# Reading a nanobody interface on a TetR-family regulator

The target is a TetR-family transcriptional regulator from Nonomuraea, and the binder is a nanobody; residues are numbered sequentially along each chain.

Target sequence: MVPGLREELFEGMWQGVLAGGYAEGARWIAEQRELGRVQTGDPEATAAVLLSSLTYYPLLRLLIGHTPGDLEPERFLAAWVEHAAVTLGLPPAARP

Starting nanobody, the first reference: EVQLVESGGGLVQAGGSLRLSCVASGIKYPLIFMAWYRQPPGNERDWVATILPFGTSYADSVKGRFTVSRDNAKNTLYLQMNSLEPEDTATYYCWDLFRQIWGQGTLVTVSS

This is the structural model for those sequences.
């Protein structure tokens, strides 16, 4: 872990994500549900779970130098995209 | 081998607009968790904006003037910069947080 990087992230990008990203995600999901494009029972909680699982990957790596499950980024992202689509009631990805 | 290449920088008068692009190559999945940073001359890189799958966030200094967006068909992240001020002068970088890669940067100079 690089000295000083932790403070920078908490005062910059991560602060922005915490202050606005979750709320905007919840609002977006609620809007898509109103339009019939997304199927979920609780937009705020759904956004919180989906975004937290996504942001935890790089955050954990920053904090302790390990990724969730020691997964490479591409494997984690592939799984996340598929699980997000299922969670929101969207059609599966067009490719395997 | 994922690569990020920024473009669209240049010289612009205060009050003007520019749109920056960050093109990704070698990516198997869309740009999901990306950020823009900028480095003013003689200073450290500062966070500008983040784009998430379902939302965006911005540094207070650019909120209302800058907008991030993406075009997944082109693997491209955009930063639309309006109402530019001399303080926005910097080299702008895109950052892929998951893959831990930076682009090479594109210079924006805003004259008074």
């Amino acid at each position: 872990m690089v000295p000083g990087l932790r403070e920078e992230l908490f005062e910059g990008m991560w602060q922005g994500v915490l202050a606005g990203g979750y709320a905007e995600g919840a609002r977006w999901i609620a809007e898509q549900r109103e339009l019939g494009r997304v199927q979920t029972g609780d937009p705020e909680a759904t956004a919180a779970v989906l975004l937290s699982s996504l942001t935890y990957y790089p955050l954990l790596r920053l904090l302790i130098g390990h990724t969730p499950g020691d997964l490479e980024p591409e494997r984690f992202l592939a799984a996340w995209v598929e699980h997000a689509a299922v969670t929101l009631g969207l059609p599966p990805a067009a490719r395997p | 081998e994922v690569q990020l290449v920024e473009s669209g920088g240049g010289l612009v008068q205060a009050g003007g607009s520019l749109r920056l692009s960050c093109v990704a190559s070698g990516i198997k999945y869309p740009l999901i968790f990306m950020a823009w940073y900028r480095q003013p001359p003689g200073n450290e890189r500062d966070w500008v904006a983040t784009i998430l799958p379902f939302g965006t966030s911005y540094a207070d200094s650019v909120k209302g003037r800058f907008t991030v967006s993406r075009d997944n068909a082109k693997n491209t992240l955009y930063l639309q910069m309006n109402s530019l001020e001399p303080e926005d002068t910097a080299t702008y970088y895109c950052w892929d947080l998951f893959r831990q890669i930076w682009g090479q940067g594109t210079l924006v100079t805003v004259s008074s």

The structures here are computed models, and each verdict on binding is a prediction drawn from them and their interface scores, not a measurement.

## F54L/F98R/R99K

What happens when one CDR2 residue and two CDR3 residues change together? In the reference, the binder's Phe54 lies against the target's Trp28, Leu50, Leu51, Trp80 and Leu88. Phe98 meets Leu54, Tyr57, Pro58, Pro73, Phe76 and Leu77, and its backbone hydrogen-bonds to Arg61. Arg99 rests on Pro73 and forms a salt bridge with Glu74.

The variant is predicted to be strongly deleterious, so the reference stays. The model settles on no reliable pose, leaving no new contacts to read. Placing a charged arginine among Phe98's nonpolar neighbors is a plausible problem, but the three replacements cannot be separated.

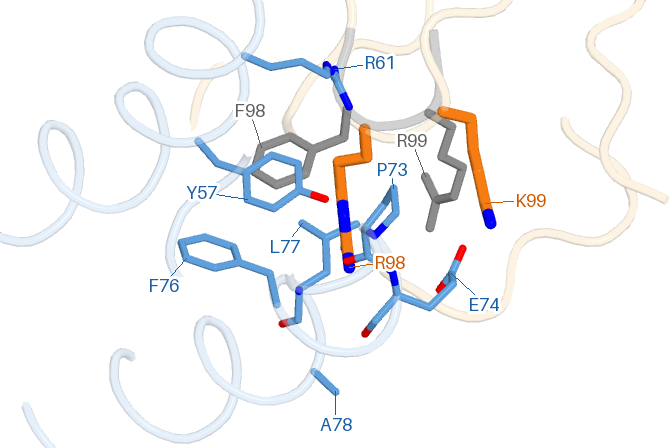
F98R and R99K laid onto the earlier design's pose, with old side chains gray, new ones orange and target residues, including Arg61, Pro73 and Glu74, blue. These views use one predicted model apiece and draw its polar contacts as dashes; the description keeps to bonds found in a majority of the models.

## F54Y/S57N/F98W

Can the two aromatic anchors stay aromatic but change shape, while Ser57 in CDR2, which touches the target's Gly16, becomes asparagine?

This variant underperforms the reference in silico, which is kept. Trp98 holds all of Phe98's contacts and adds a side-chain hydrogen bond to the backbone of Pro73. Tyr54, however, keeps only Leu51, and Asn57 has no steady contact. The binder also shifts, bringing Pro30, Ile32 and Pro53 new contacts. The losses around position 54 probably outweigh these gains.

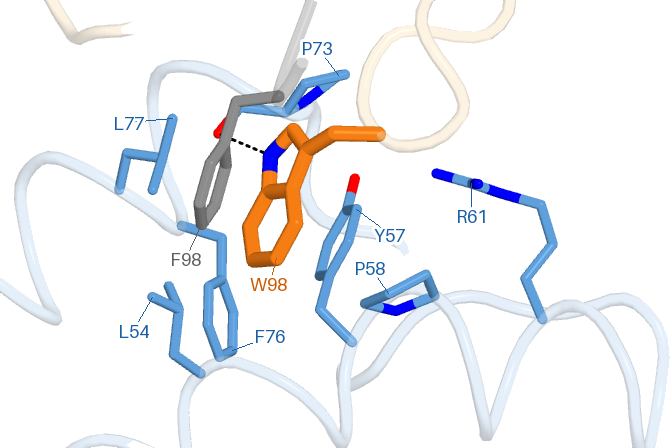
F98W with target residues Leu54, Tyr57, Pro58, Arg61, Pro73, Phe76 and Leu77.

## L97Y/F98L

How much freedom do two neighboring CDR3 residues have? Leu97 touches the target's Met13 and hydrogen-bonds to Arg61 through its backbone; Phe98 sits in its nonpolar cluster beside it.

Predicted affinity falls sharply, and the reference is unchanged. With no dependable pose, the contacts offer no explanation. Tyrosine's extra bulk at position 97 may be hard to fit, though Leu98 could equally be involved.

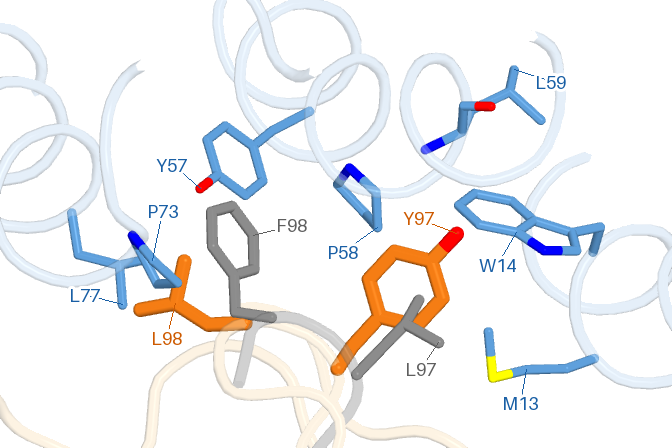
L97Y and F98L laid onto the earlier design's pose, with target residues including Met13, Trp14, Tyr57 and Pro58.

## T50E/L52P/S57L

What if three CDR2 residues change at once? Thr50 lies at the edge of contact with the target's Met13 and Val17, Leu52 is similarly marginal to Val17 and Gly21, and Ser57 touches Gly16.

The model predicts a strongly deleterious effect, and the reference carries on. Again no trustworthy pose appears. Glu50 would put a charge near nonpolar Met13 and Val17, one possible reason among three entangled replacements.

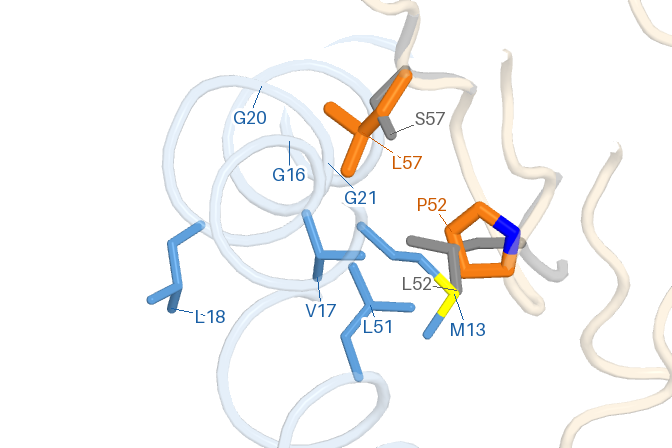
L52P and S57L laid onto the earlier design's pose, with target residues including Gly16, Val17, Gly21 and Leu51.

## G55S

Would a small hydroxyl help in CDR2, where Gly55 makes only slight contact with the target's Glu24?

In silico, the variant underperforms the reference, which remains in place. Ser55 merely grazes Gly21 in a shifted pose, while Phe54 moves against Glu24. The serine apparently finds no hydrogen bond here to repay the change.

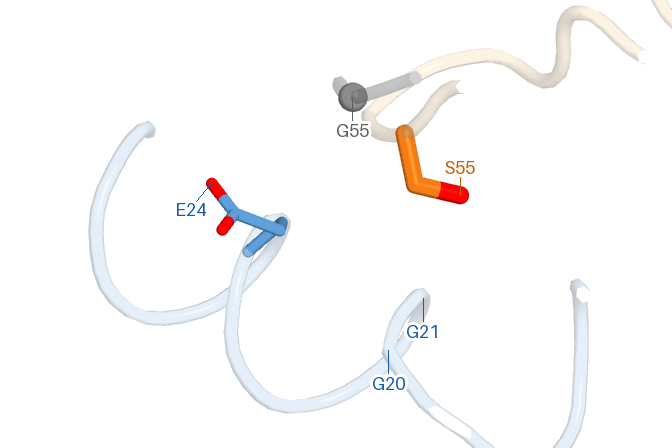
G55S with target residues Gly20, Gly21 and Glu24.

## Y29L/L52I/P53L

Does swapping in aliphatic side chains improve a largely nonpolar surface? Tyr29 in CDR1 touches the target's Ala78. In CDR2, Leu52 sits marginally near Val17 and Gly21, and Pro53 meets Leu54 and Trp80.

The prediction is deleterious, and the reference does not change. Leu29 adds Leu77 to Ala78, Ile52 meets Val17 and Leu51, and Leu53 keeps both earlier neighbors. The pose shifts, and Phe54 loses Leu51. That loss may matter, but the contacts do not fully explain the result.

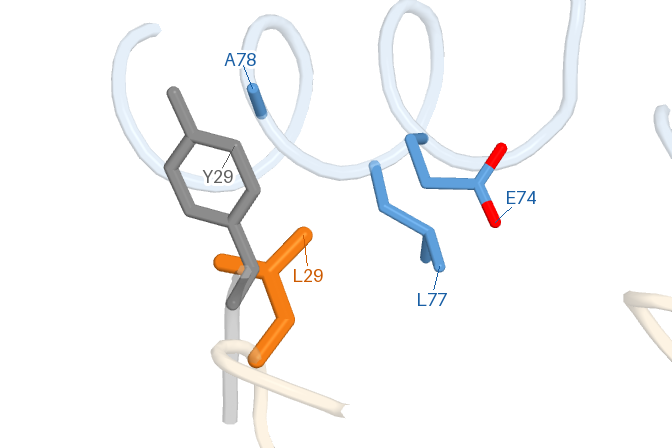
Y29L with target residues Glu74, Leu77 and Ala78.

## L52E

Can Leu52, at the margin of the target's Val17 and Gly21, become acidic?

Predicted affinity drops heavily, so the reference holds. No confident placement survives this single replacement. The likely reason is that a negative charge is poorly suited to nonpolar surroundings.

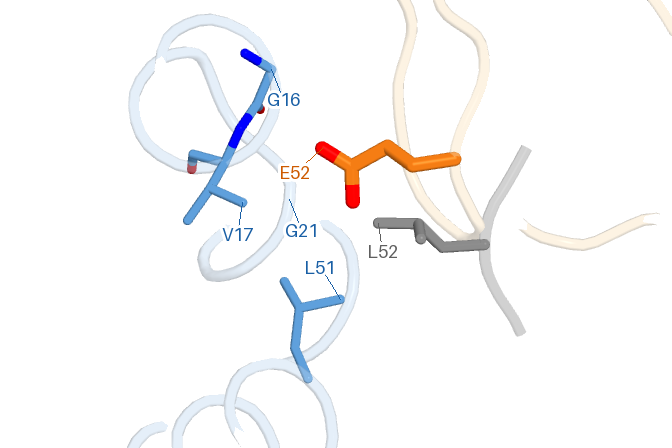
L52E with target residues Gly16, Val17, Gly21 and Leu51.

## F98I

Does CDR3 need an aromatic ring at position 98? Phe98 touches the target's Leu54, Tyr57, Pro58, Pro73, Phe76 and Leu77, with its backbone hydrogen-bonded to Arg61.

The variant outperforms its predecessor in silico and becomes the new reference. Ile98 keeps all six side-chain neighbors, although the backbone bond is absent, and Trp95 gains Phe10. A compact nonpolar side chain evidently can serve here, but the contacts alone do not show why it scores better.

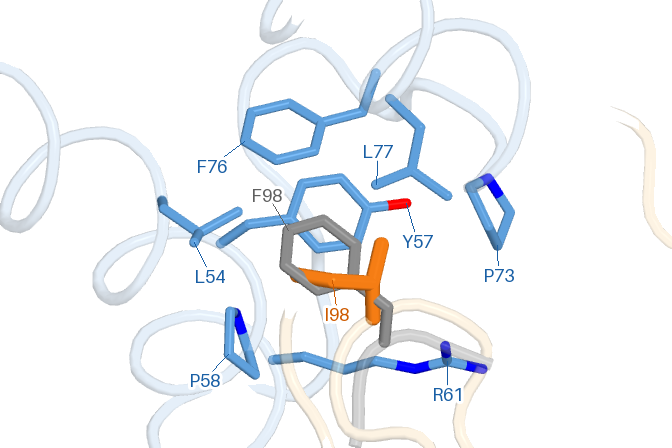
F98I with target residues Leu54, Tyr57, Pro58, Arg61, Pro73, Phe76 and Leu77.

## G55T/R99H

What if Gly55, slightly touching the target's Glu24, becomes threonine while Arg99, paired with Glu74 and resting on Pro73, becomes histidine?

The pair is predicted to be strongly deleterious, and the reference stays with Gly55 and Arg99. No reliable pose is available. Histidine, often uncharged, may pair less well with Glu74, but Thr55 could also contribute.

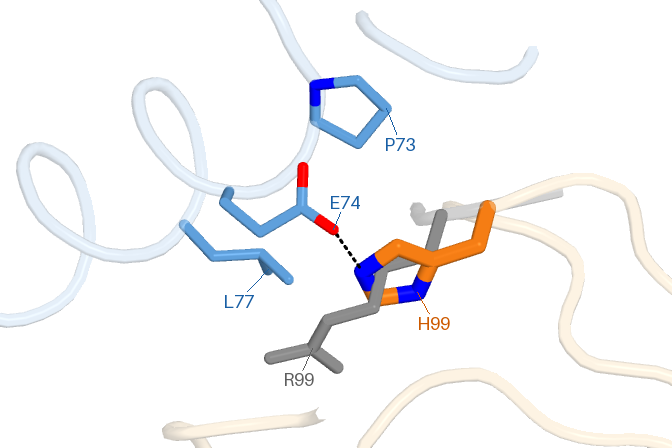
R99H with target residues Pro73, Glu74 and Leu77.

## I98W/R99I

Can tryptophan replace Ile98 in its six-residue nonpolar cluster while Arg99 gives up its charge beside the target's Glu74?

Predicted affinity falls a long way; the reference survives. Trp98 keeps the cluster and regains the backbone bond to Arg61. Ile99 keeps Pro73 but has no salt bridge. The pose also shifts: Tyr29 loses Ala78, Phe33 loses Trp14, and Tyr37 loses its side-chain hydrogen bond to the backbone of Leu9. The missing charge pair is a likely cost, though the larger Trp98 may share the blame.

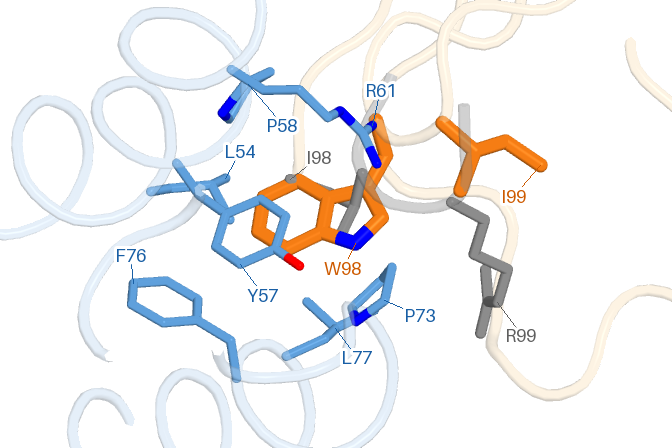
I98W and R99I with target residues including Leu54, Arg61, Pro73 and Leu77.

## I32L/L52F

How does the interface take two nonpolar-for-nonpolar replacements? In the reference, CDR1's Ile32 meets the target's Leu54, Leu77 and Trp80, and CDR2's Leu52 meets Val17 and Gly21.

The variant is predicted to be neutral, so neither replacement is carried forward. Leu32 loses Leu54; Phe52 trades Val17 for Leu51. Preserved hydrophobic character may explain why little changes.

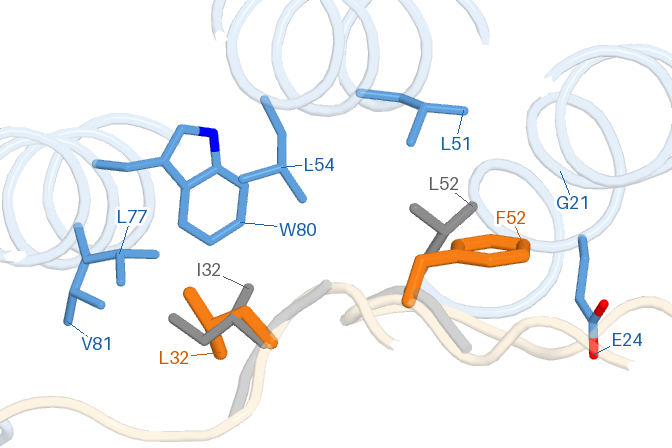
I32L and L52F with target residues including Gly21, Leu51, Leu54, Leu77 and Trp80.

## T50P/R99K

Will Thr50, now against the target's Met13, tolerate proline while Arg99 becomes lysine, which is also positively charged?

The result is predicted to be strongly deleterious, leaving the reference as it was. No firm pose forms. Proline's rigidity may disturb CDR2, but the effect of Lys99 cannot be separated from it.

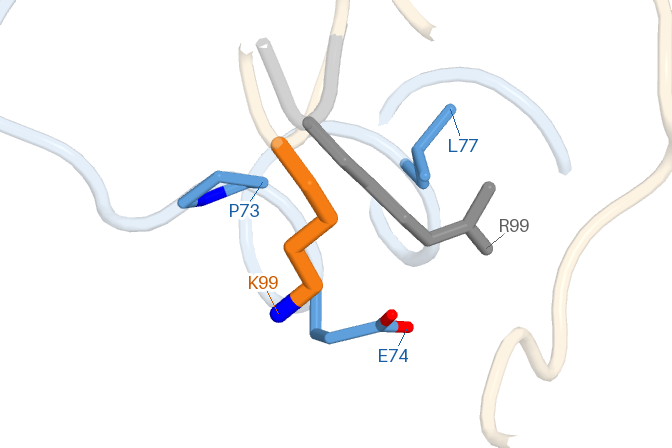
R99K laid onto the earlier design's pose, with target residues Pro73, Glu74 and Leu77.

## I32L/G55S/Q100E

What do these three replacements do together? Ile32 touches the target's Leu54, Leu77 and Trp80, Gly55 only grazes Glu24, and CDR3's Gln100 lies on Arg61.

Predicted affinity rises, and the triple variant becomes the reference. Leu32 keeps its three neighbors. Ser55 now touches Gly21 and Glu24, and its side chain hydrogen-bonds to the backbone of Gly21. Glu100 forms salt bridges with Arg6 and Arg61. That opposite-charge pairing is a likely contributor, but the gain belongs to the set.

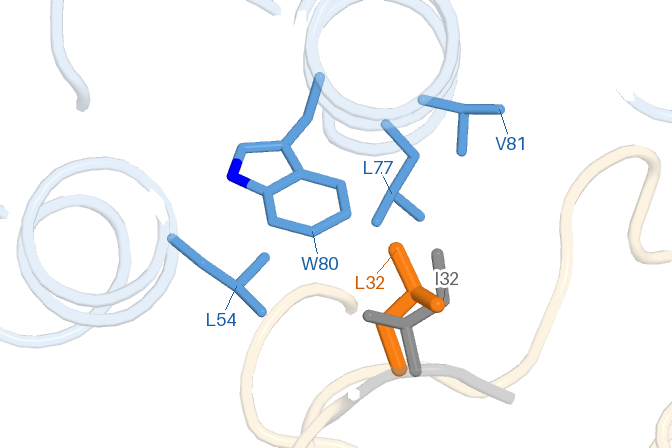
I32L with target residues Leu54, Leu77, Trp80 and Val81.

## F33Y/F54Y/L97T

Can three nonpolar contact residues accept hydroxyl groups? Phe33 in CDR1 meets the target's Met13, Trp14, Leu54, Thr55 and Pro58. Phe54 meets Trp28, Leu50, Leu51 and Leu88. Leu97 touches Phe10, Met13 and Pro58, with a backbone bond to Arg61.

In silico, the variant falls far behind the reference, which stays. Tyr33 loses Met13 and Trp14; Tyr54 loses Leu50 and Leu88 but gains Gly25; Thr97 retains only Pro58. More polar side chains probably suit these nonpolar surroundings less well, with no single culprit identified.

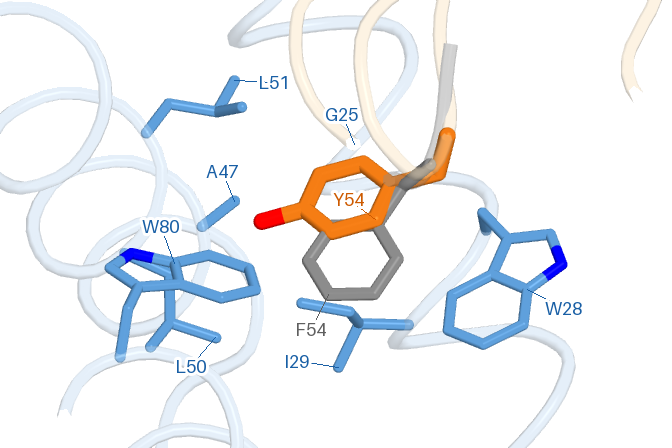
F54Y with target residues including Trp28, Leu50, Leu51 and Trp80.

## K28T/Y29Q

What if the start of CDR1 changes? Lys28 barely reaches the target's Glu74, and Tyr29 lies against Leu77 and Ala78.

The pair is predicted to be beneficial and becomes the reference. Thr28 hydrogen-bonds to Glu74 through both backbone and side chain. Gln29 keeps its two neighbors and adds a backbone bond to Glu74, while Pro30 gains Val81. These hydrogen bonds plausibly outweigh the loss of lysine's charge, but the two replacements share the credit.

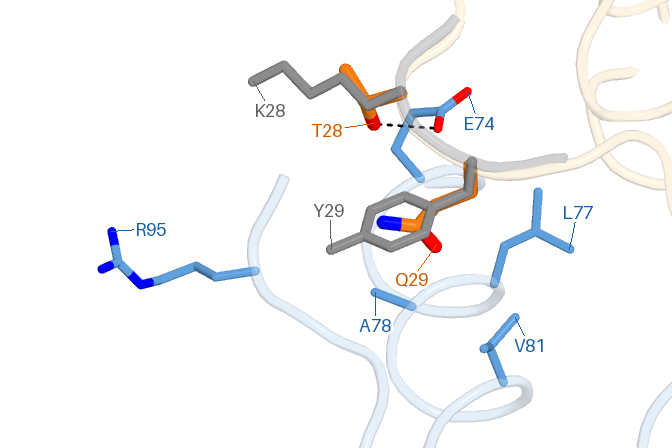
K28T and Y29Q with target residues including Glu74, Leu77, Ala78 and Val81.

## I98H

Could a polar ring work in place of Ile98, which touches the target's Leu54, Tyr57, Pro58, Pro73, Phe76 and Leu77 and has a backbone bond to Arg61?

This single replacement is predicted to be strongly deleterious; the reference remains. His98 gains a side-chain hydrogen bond to the backbone of Leu54 but loses Tyr57 and Pro73. Nearby, Phe33 loses Leu54, Trp47 loses Gly16 and Phe54 loses Leu88. Histidine's polarity is a likely mismatch for this nonpolar cluster.

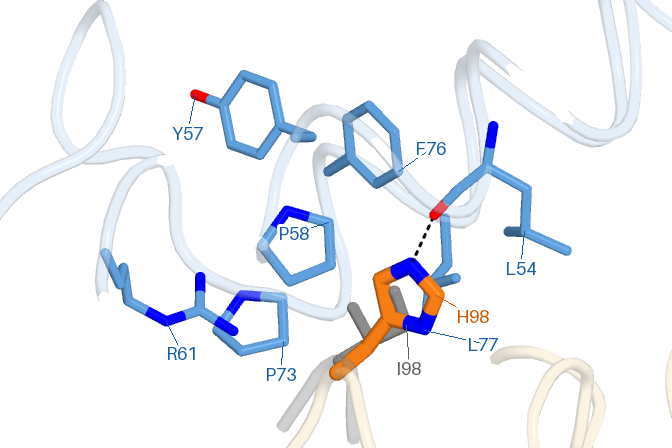
I98H with target residues Leu54, Tyr57, Pro58, Arg61, Pro73, Phe76 and Leu77.

## The final design

The last reference is the overall best. It carries K28T/Y29Q/I32L/G55S/F98I/Q100E and is predicted to outperform the starting design by a large margin.

Final nanobody: EVQLVESGGGLVQAGGSLRLSCVASGITQPLLFMAWYRQPPGNERDWVATILPFSTSYADSVKGRFTVSRDNAKNTLYLQMNSLEPEDTATYYCWDLIREIWGQGTLVTVSS

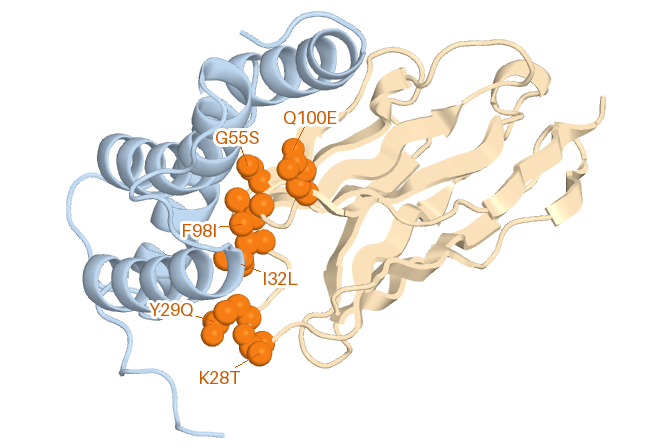
The whole final complex, with the target pale blue, the binder pale orange and the side chains that differ from the start shown as orange spheres.

## What this target wants from a binder

The predictions favor a nonpolar core with charged and polar contacts around it. At position 98, isoleucine is the best-supported choice: it improves on phenylalanine alone, and histidine alone is strongly unfavorable. Arginine, leucine and tryptophan also appear in losing variants, but always with other replacements.

Phe33, Phe54 and Leu97 supply broad nonpolar contact. Keeping them is prudent, since every variant that changes any of them loses, though none is tested alone. Position 32 accepts leucine in one neutral and one beneficial combination. Position 52 should stay nonpolar and, above all, avoid glutamate.

At the edges, charge and hydrogen bonding matter. Arg99 faces the target's Glu74, and every variant replacing it does much worse, even with lysine, but always in company. Glu100 suits Arg6 and Arg61, while Thr28 and Gln29 suit Glu74; their benefits are likewise seen only in combinations. Ser55 depends on context: unfavorable alone in the starting design, it belongs to a later winning set in which it bonds to Gly21. Proline or glutamate at position 50 is best avoided, with the caution that neither is isolated.